Mutations in a nanobody modelled against a DUF488 domain-containing protein

The target is a DUF488 domain-containing protein, and the sequence used here may represent just one domain of it. Its binding site is formed by loops and neighbouring helices, where exposed tryptophans lie among arginines and lysines. The binder is a nanobody, the single variable domain of a heavy-chain antibody. All structures and outcomes described here are computed, and none has been measured.

Target sequence: MVRIKRMYDPPEPGDGRRLLTDRLWPRGMTKEAARIDDWIKELAPSTELRTWFGHDPARWDEFKARYKEELQAKADLLAKLRAEAKKGTITLLFAARDTEHNNAVVLKEMLE

Starting nanobody: EVQLVESGGGLVQAGGSLRLSCVASGIVSPDNQMAWYRQPPGNERDWVATIVGEEIDYADSVKGRFTVSRDNAKNTLYLQMNSLEPEDTATYYCWDIDLDIWGQGTLVTVSS

The two are predicted to dock like this:
Amino acid sequence: MVRIKRMYDPPEPGDGRRLLTDRLWPRGMTKEAARIDDWIKELAPSTELRTWFGHDPARWDEFKARYKEELQAKADLLAKLRAEAKKGTITLLFAARDTEHNNAVVLKEMLE
Amino acid sequence: EVQLVESGGGLVQAGGSLRLSCVASGIVSPDNQMAWYRQPPGNERDWVATIVGEEIDYADSVKGRFTVSRDNAKNTLYLQMNSLEPEDTATYYCWDIDLDIWGQGTLVTVSS
């Protein structure tokens, strides 16, 4: 099962494995407070794509298409996460304020 | 093995200034995310500032008083602390977020 959750929301036992998939560490978080199991920066959008998107909802459809294209190069890593999600819950963590237009939303679509 | 060593802490009167240094003892990418945190006596570790490339972000409590800079040639991160207040009393830590390495800390005591 694949869930998404803001990094700043409290960790819960039901989160399963907690995976940060942002390139940048969430501002103001310590590792102790974050309780992440892994930081998988390799799945984050490229710096160029993230900067271009700038969290602009008007660019969302193009962002999704370009990010999915970047993720084609990560097929082995995505396959590992899909296999893990069949065995238990994984939670993709993100720092963005927009809970509907962020990289974790796209990753969840790719893993389901 | 990379180690981080903080220095420059000490006793200073309110209104005074200190400059903290964090020296890396190995090869560290200049693109690594670095941060300053502080732990007041008997309290949790608080975020002070983060540097990513040329971007620097500060906690509200230190904005305008503290300045972060980086000297890549010396593998050194600096924290210039001005207009110090007793509430700034803490052990100050540098953190290489990408390597997940903390320094041992340097104590800053601000007397009234």

Residues are numbered sequentially along each chain, not by an antibody scheme. In the starting model, the binder's CDR1 residue Gln33 hydrogen-bonds to the backbone of target Arg23 and Trp25 and rests against Leu24. In CDR3, Trp95 lies against target Trp25 and Lys31, and Ile97 against Trp25 and Trp39. Binder Asp57, Asp98 and Asp100 form salt bridges with target Arg27, Lys41 and Lys31, respectively, while framework residues Tyr37 and Trp47 meet the target loop from Gly28 to Thr30. Every mutation below is made in the binder, and each mutant is built from and compared with the running best.

1. The mutant carrying G53E, L99K and D100N is predicted to bind more tightly than the starting design and becomes the running best. Positions 53 (CDR2) and 99 (CDR3) make no lasting target contact before or after. Asn100 still lies against target Lys31 but, being neutral, gives up the salt bridge. Binder Gln33 now reaches target Trp39, and binder Ile97 gains a backbone hydrogen bond with Lys31. The salt bridge therefore seems dispensable, although no one mutation can be credited.

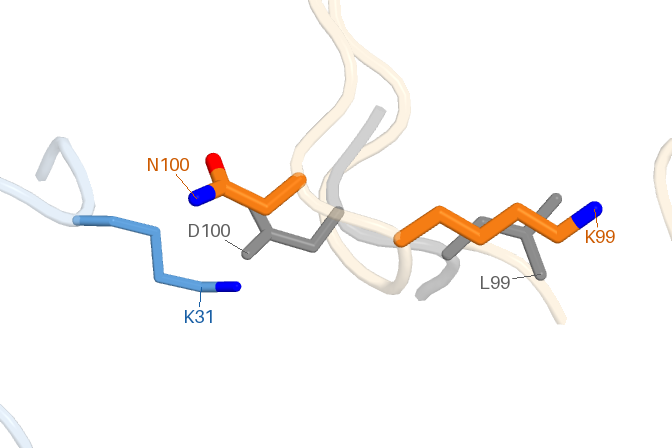
D100N and L99K near target Lys31, with old side chains in gray, new ones in orange and target residues in blue. Here and below, any dashes link polar atoms that lie close in one sampled model; the text counts only contacts that most of the models share.

2. With D57S, D98E and N100Y, the mutant underperforms by a wide margin in silico and has no reliable docked arrangement. Serine removes the charge paired with target Arg27, glutamate lengthens the side chain paired with target Lys41, and tyrosine brings a large ring beside target Lys31. Any of these could be responsible.

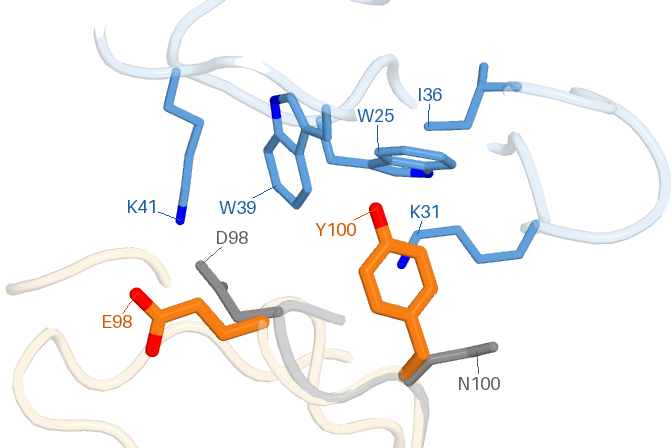
N100Y and D98E, overlaid on the earlier design's pose, with target Trp25, Lys31, Trp39 and Lys41.

3. E55D is predicted to bind more weakly. Glu55, in CDR2, only grazes target Arg50, while Asp55 keeps no stable contact, and binder Gln33 loses touch with target Trp39. Since the charge is unchanged, the likely cause is reach, aspartate being one methylene shorter.

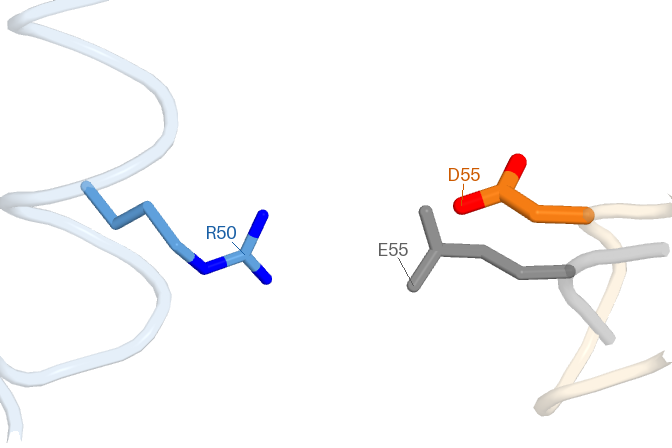
E55D beside target Arg50.

4. Combining D31N, D57K, I97R and D98E gives a mutant that is predicted to bind far more weakly. The model cannot place it with confidence. Lysine replaces the acidic partner of target Arg27 with a like charge, and arginine replaces the hydrophobic side chain against target Trp25 and Trp39. Both are plausible liabilities on a basic surface, but they cannot be separated from the milder changes at positions 31 and 98.

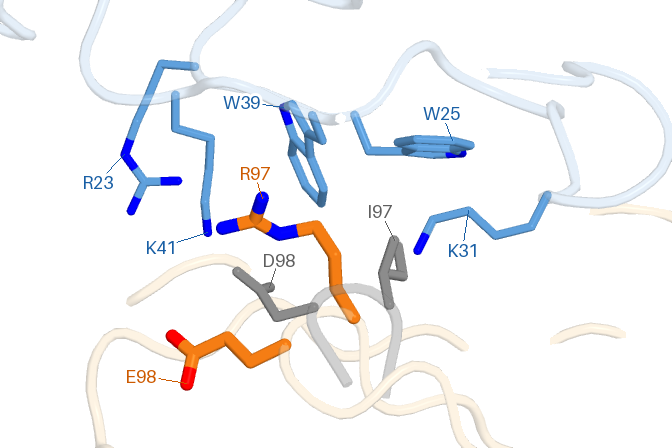
I97R and D98E, overlaid on the earlier design's pose, with target Arg23, Trp25, Lys31, Trp39 and Lys41.

5. The set D31S, V52P, E55S and I97R also underperforms heavily in silico, with no well-defined binding mode. Binder Asp31, Val52 and Glu55 only brush target Arg23, Leu24 and Arg50, respectively, so Ile97 is the main contact replaced. Suspicion again falls on arginine against the tryptophans, though proline may distort CDR2 and the lost acids may also matter.

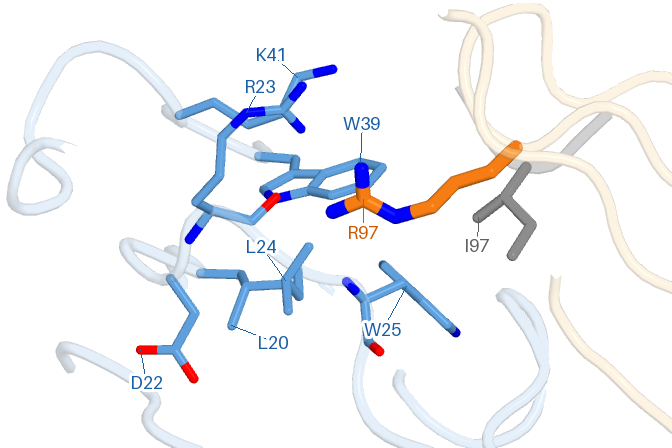
I97R, overlaid on the earlier design's pose, with target Arg23, Leu24, Trp25, Trp39 and Lys41.

6. N100T alone is predicted to bind much more weakly. Asn100 lies against target Lys31, whereas the threonine mutant finds no dependable placement. Both residues are small and polar, so shape may be what counts: threonine branches next to the backbone and lacks the amide, and it may not support the same CDR3 conformation.

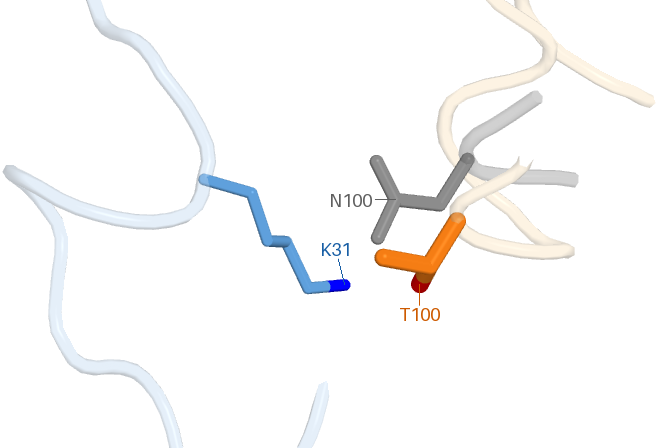
N100T beside target Lys31.

7. V52A outperforms the running best in silico and takes its place. In CDR2, valine and alanine alike make only glancing contact with target Leu24, so the contacts do not explain the gain. A smaller side chain may simply let the loop settle more comfortably.

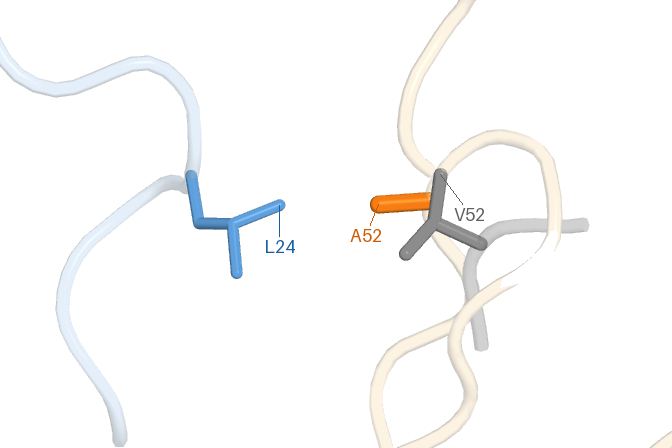
V52A beside target Leu24.

8. For D57M, I97R and N100H together, predicted binding is far weaker and the orientation on the target is uncertain. Methionine cannot form a salt bridge with target Arg27, arginine again faces the target's tryptophans, and histidine introduces a ring at a position already shown to be sensitive. The cost cannot be apportioned among them.

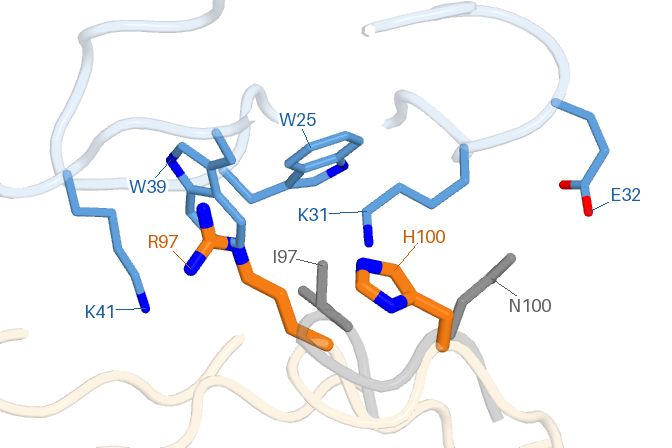
I97R and N100H, overlaid on the earlier design's pose, with target Trp25, Lys31, Glu32, Trp39 and Lys41.

9. The mutant with Q33M, D98F and N100V underperforms severely in silico and yields no trustworthy complex. Each mutation makes a polar residue hydrophobic. Methionine cannot reproduce the side-chain hydrogen bonds to the backbone of target Arg23 and Trp25, phenylalanine offers target Lys41 no countercharge, and valine branches as threonine does. Added hydrophobicity seems a poor exchange for these polar groups.

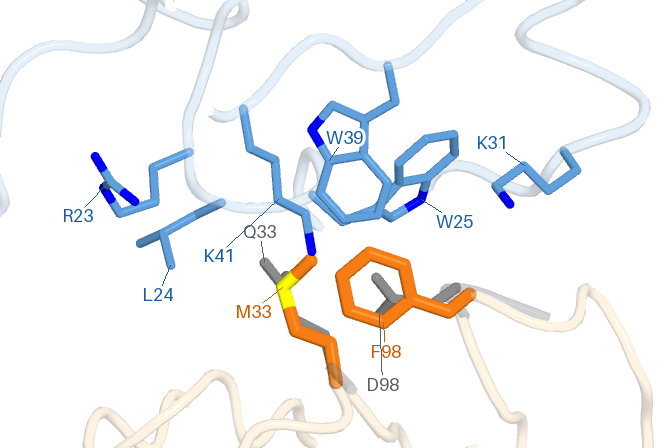
Q33M and D98F, overlaid on the earlier design's pose, with target Arg23, Leu24, Trp25, Lys31, Trp39 and Lys41.

10. S29D leaves predicted binding essentially unchanged and is not carried forward. Neither residue at this CDR1 position holds a contact with the target. Binder Asp98 comes to rest against target Trp39, without evident benefit. An added acid that has no partner appears to contribute little.

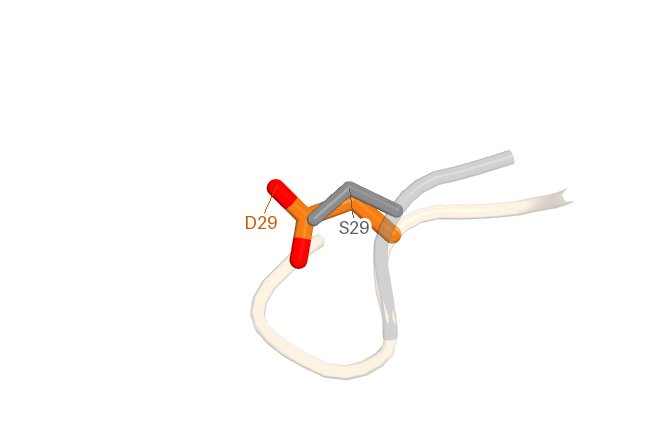
S29D, with no target residue close enough to be drawn.

11. Introducing D57G, I97L and D98F makes predicted binding much weaker, and no convincing pose emerges. The acidic partners of target Arg27 and Lys41 are both removed. Leucine remains hydrophobic but branches differently from isoleucine and may fit target Trp25 and Trp39 less well, although this mutant cannot test that separately.

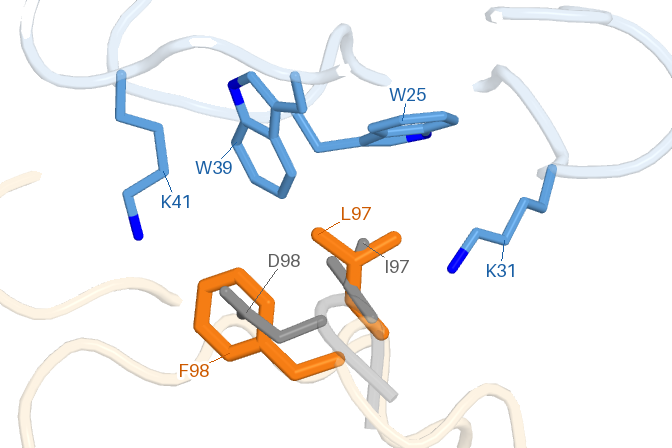
I97L and D98F with target Trp25, Lys31, Trp39 and Lys41.

12. The combination N32D, I56T, D57P and A59V is predicted to bind more tightly, and all four mutations pass into the running best. Positions 32 and 56 stay clear of the target. Pro57 gives up the salt bridge with target Arg27 and only skims Leu24, while Val59 loses alanine's faint contact with Arg27.

The surrounding interface rearranges. Binder Glu54 now lies against target Thr47 and hydrogen-bonds to it, and binder Tyr37 bonds to the backbone of target Gly28. Binder Trp47 leaves Gly28, Tyr58 loses a backbone hydrogen bond with Arg27, and Trp95 leaves Lys31. Proline may hold CDR2 in a shape that favors the helix bearing Thr47, but its effect is not isolated. The Arg27 salt bridge is evidently not required in this arrangement.

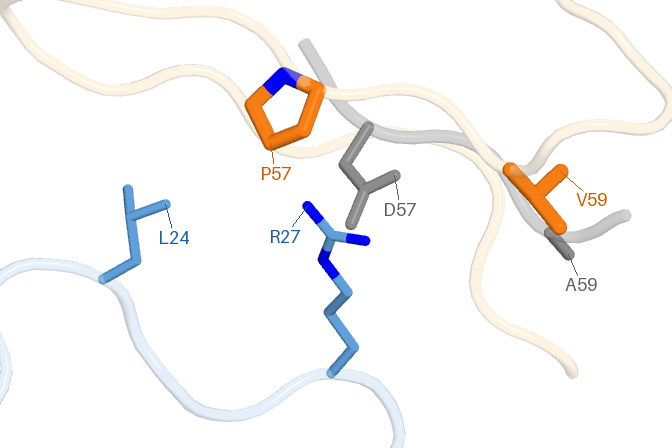
D57P and A59V with target Leu24 and Arg27.

13. Q33R underperforms drastically in silico, leaving the complex poorly defined. Gln33 bonds to the backbone of target Arg23 and Trp25 while fitting against Leu24 and Trp39. Arginine can also donate hydrogen bonds, but it is probably too long for this space, and its charge may be repelled by the basic residues nearby.

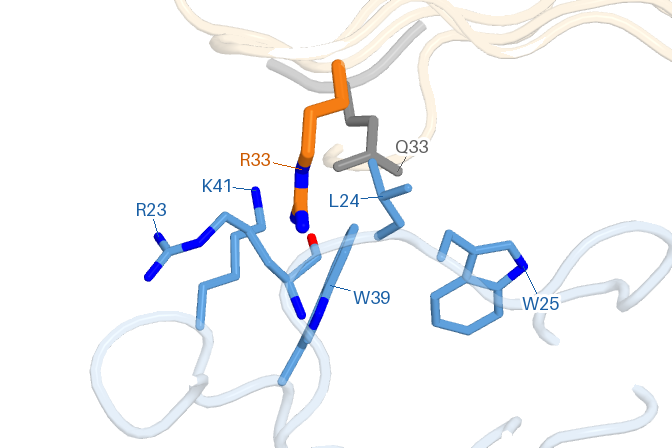
Q33R, overlaid on the earlier design's pose, with target Arg23, Leu24, Trp25, Trp39 and Lys41.

14. With D31L, binding is predicted to be far weaker. Binder Asp31, in CDR1, is now only just in contact with target Lys41, and leucine makes no persistent contact. A backbone hydrogen bond between binder Asp98 and target Lys31, present in the running best, also disappears. These small changes do not fully explain so large a loss, and the aspartate may contribute through longer-range attraction or by shaping its loop.

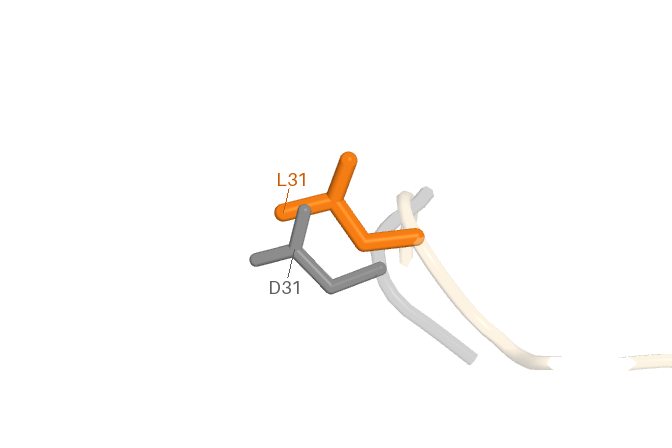
D31L, with no target residue close enough to be drawn.

15. Together, E54L, E55W, P57D and N100G underperform by a large margin in silico, with no reliable placement. In the running best, Glu54 bonds to target Thr47, and Glu55 lies against Leu24 and forms a salt bridge with Arg50. Asn100 both rests on target Lys31 and hydrogen-bonds to Glu32. Leucine, tryptophan and glycine cannot supply the same polar side-chain interactions, and restoring Asp57 does not compensate.

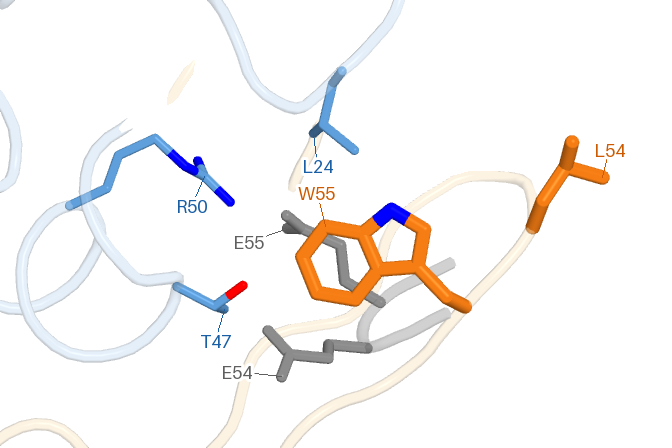
E55W and E54L with target Leu24, Thr47 and Arg50.

16. The mutant bearing D31A, E54D, E55D and N100S is predicted to bind much more weakly. It docks, but with altered contacts. Asp54 stays against target Thr47 without the hydrogen bond and takes over the salt bridge to Arg50, while Asp55 leaves Leu24 and Arg50 and merely brushes Arg27. Ser100 loses the bond to target Glu32 and hardly reaches Lys31. Ala31 makes no lasting contact and, as with D31L, binder Asp98 loses its backbone bond with target Lys31.

Binder Tyr37 and Trp47 return to their starting contacts on the loop from Gly28 to Thr30. Every mutation here shortens a side chain, which suggests that keeping charge or polarity is insufficient without reach.

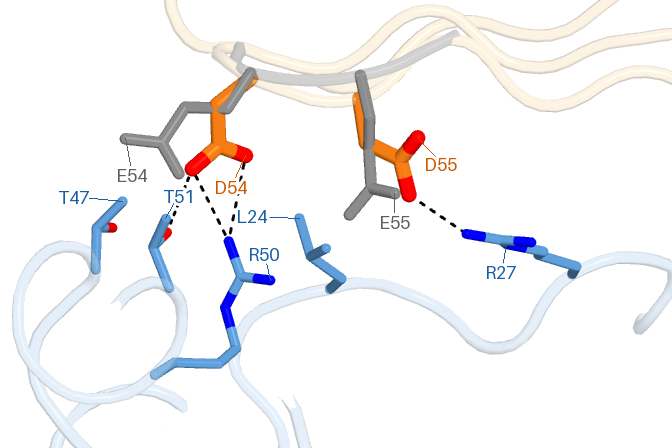
E54D and E55D, with the old binder overlaid on the new pose, near target Leu24, Arg27, Thr47, Arg50 and Thr51.

17. E54Q, E55L, I97L and N100H in combination underperform greatly in silico, and the model settles on no clear complex. Glutamine could still hydrogen-bond to target Thr47 but lacks the charge, and leucine at position 55 cannot pair with target Arg50. The CDR3 mutations change the shapes presented to the target's tryptophans and to Lys31 and Glu32. Their individual effects remain unresolved.

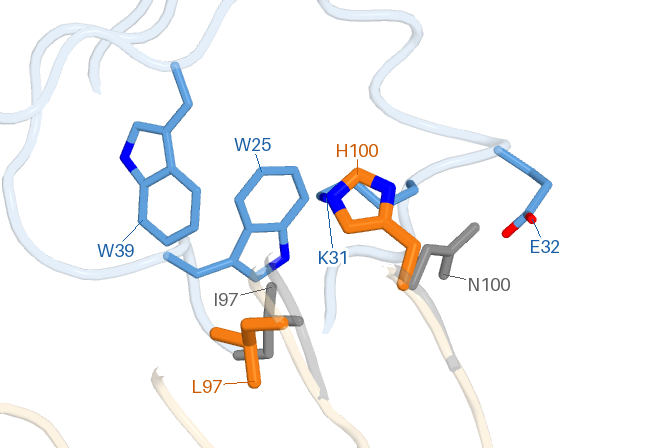
I97L and N100H, overlaid on the earlier design's pose, with target Trp25, Lys31, Glu32 and Trp39.

The best design overall is mutant 12, which carries N32D, V52A, G53E, I56T, D57P, A59V, L99K and D100N. It is predicted to bind far more tightly than the starting nanobody, although its modelled interface is only moderately certain.

Final nanobody: EVQLVESGGGLVQAGGSLRLSCVASGIVSPDDQMAWYRQPPGNERDWVATIAEEETPYVDSVKGRFTVSRDNAKNTLYLQMNSLEPEDTATYYCWDIDKNIWGQGTLVTVSS

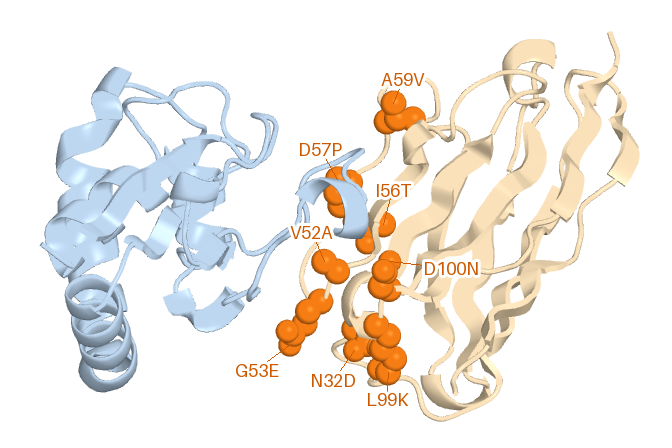
The whole final complex, with the target in pale blue, the binder in pale orange and side chains that differ from the start as orange spheres.

The predictions favor a binder that covers target Trp25 and Trp39 with hydrophobic side chains, here Trp95 and Ile97, and surrounds them with polar groups of suitable length. They favor glutamine at binder position 33 for the backbone of target Arg23 and Trp25, aspartate at 98 for Lys41, and asparagine at 100 for Lys31 and Glu32. In CDR2, glutamates at 54 and 55 reach target Thr47 and Arg50, alanine is preferred to valine at 52, and proline is accommodated at 57. Framework Tyr37 and Trp47 complete the interface at target Gly28 and Arg27, and binder Asp31 is worth keeping despite its slight contact.

Single mutations argue most directly against arginine at 33, leucine at 31, threonine at 100 and a shorter acid at 55. Replacing Ile97 or Asp98 is also disfavored, though only on the evidence of combined mutations. In these models, a well-placed polar side chain appears to matter more than an extra charge, and the predictions discourage trading such groups for hydrophobic bulk.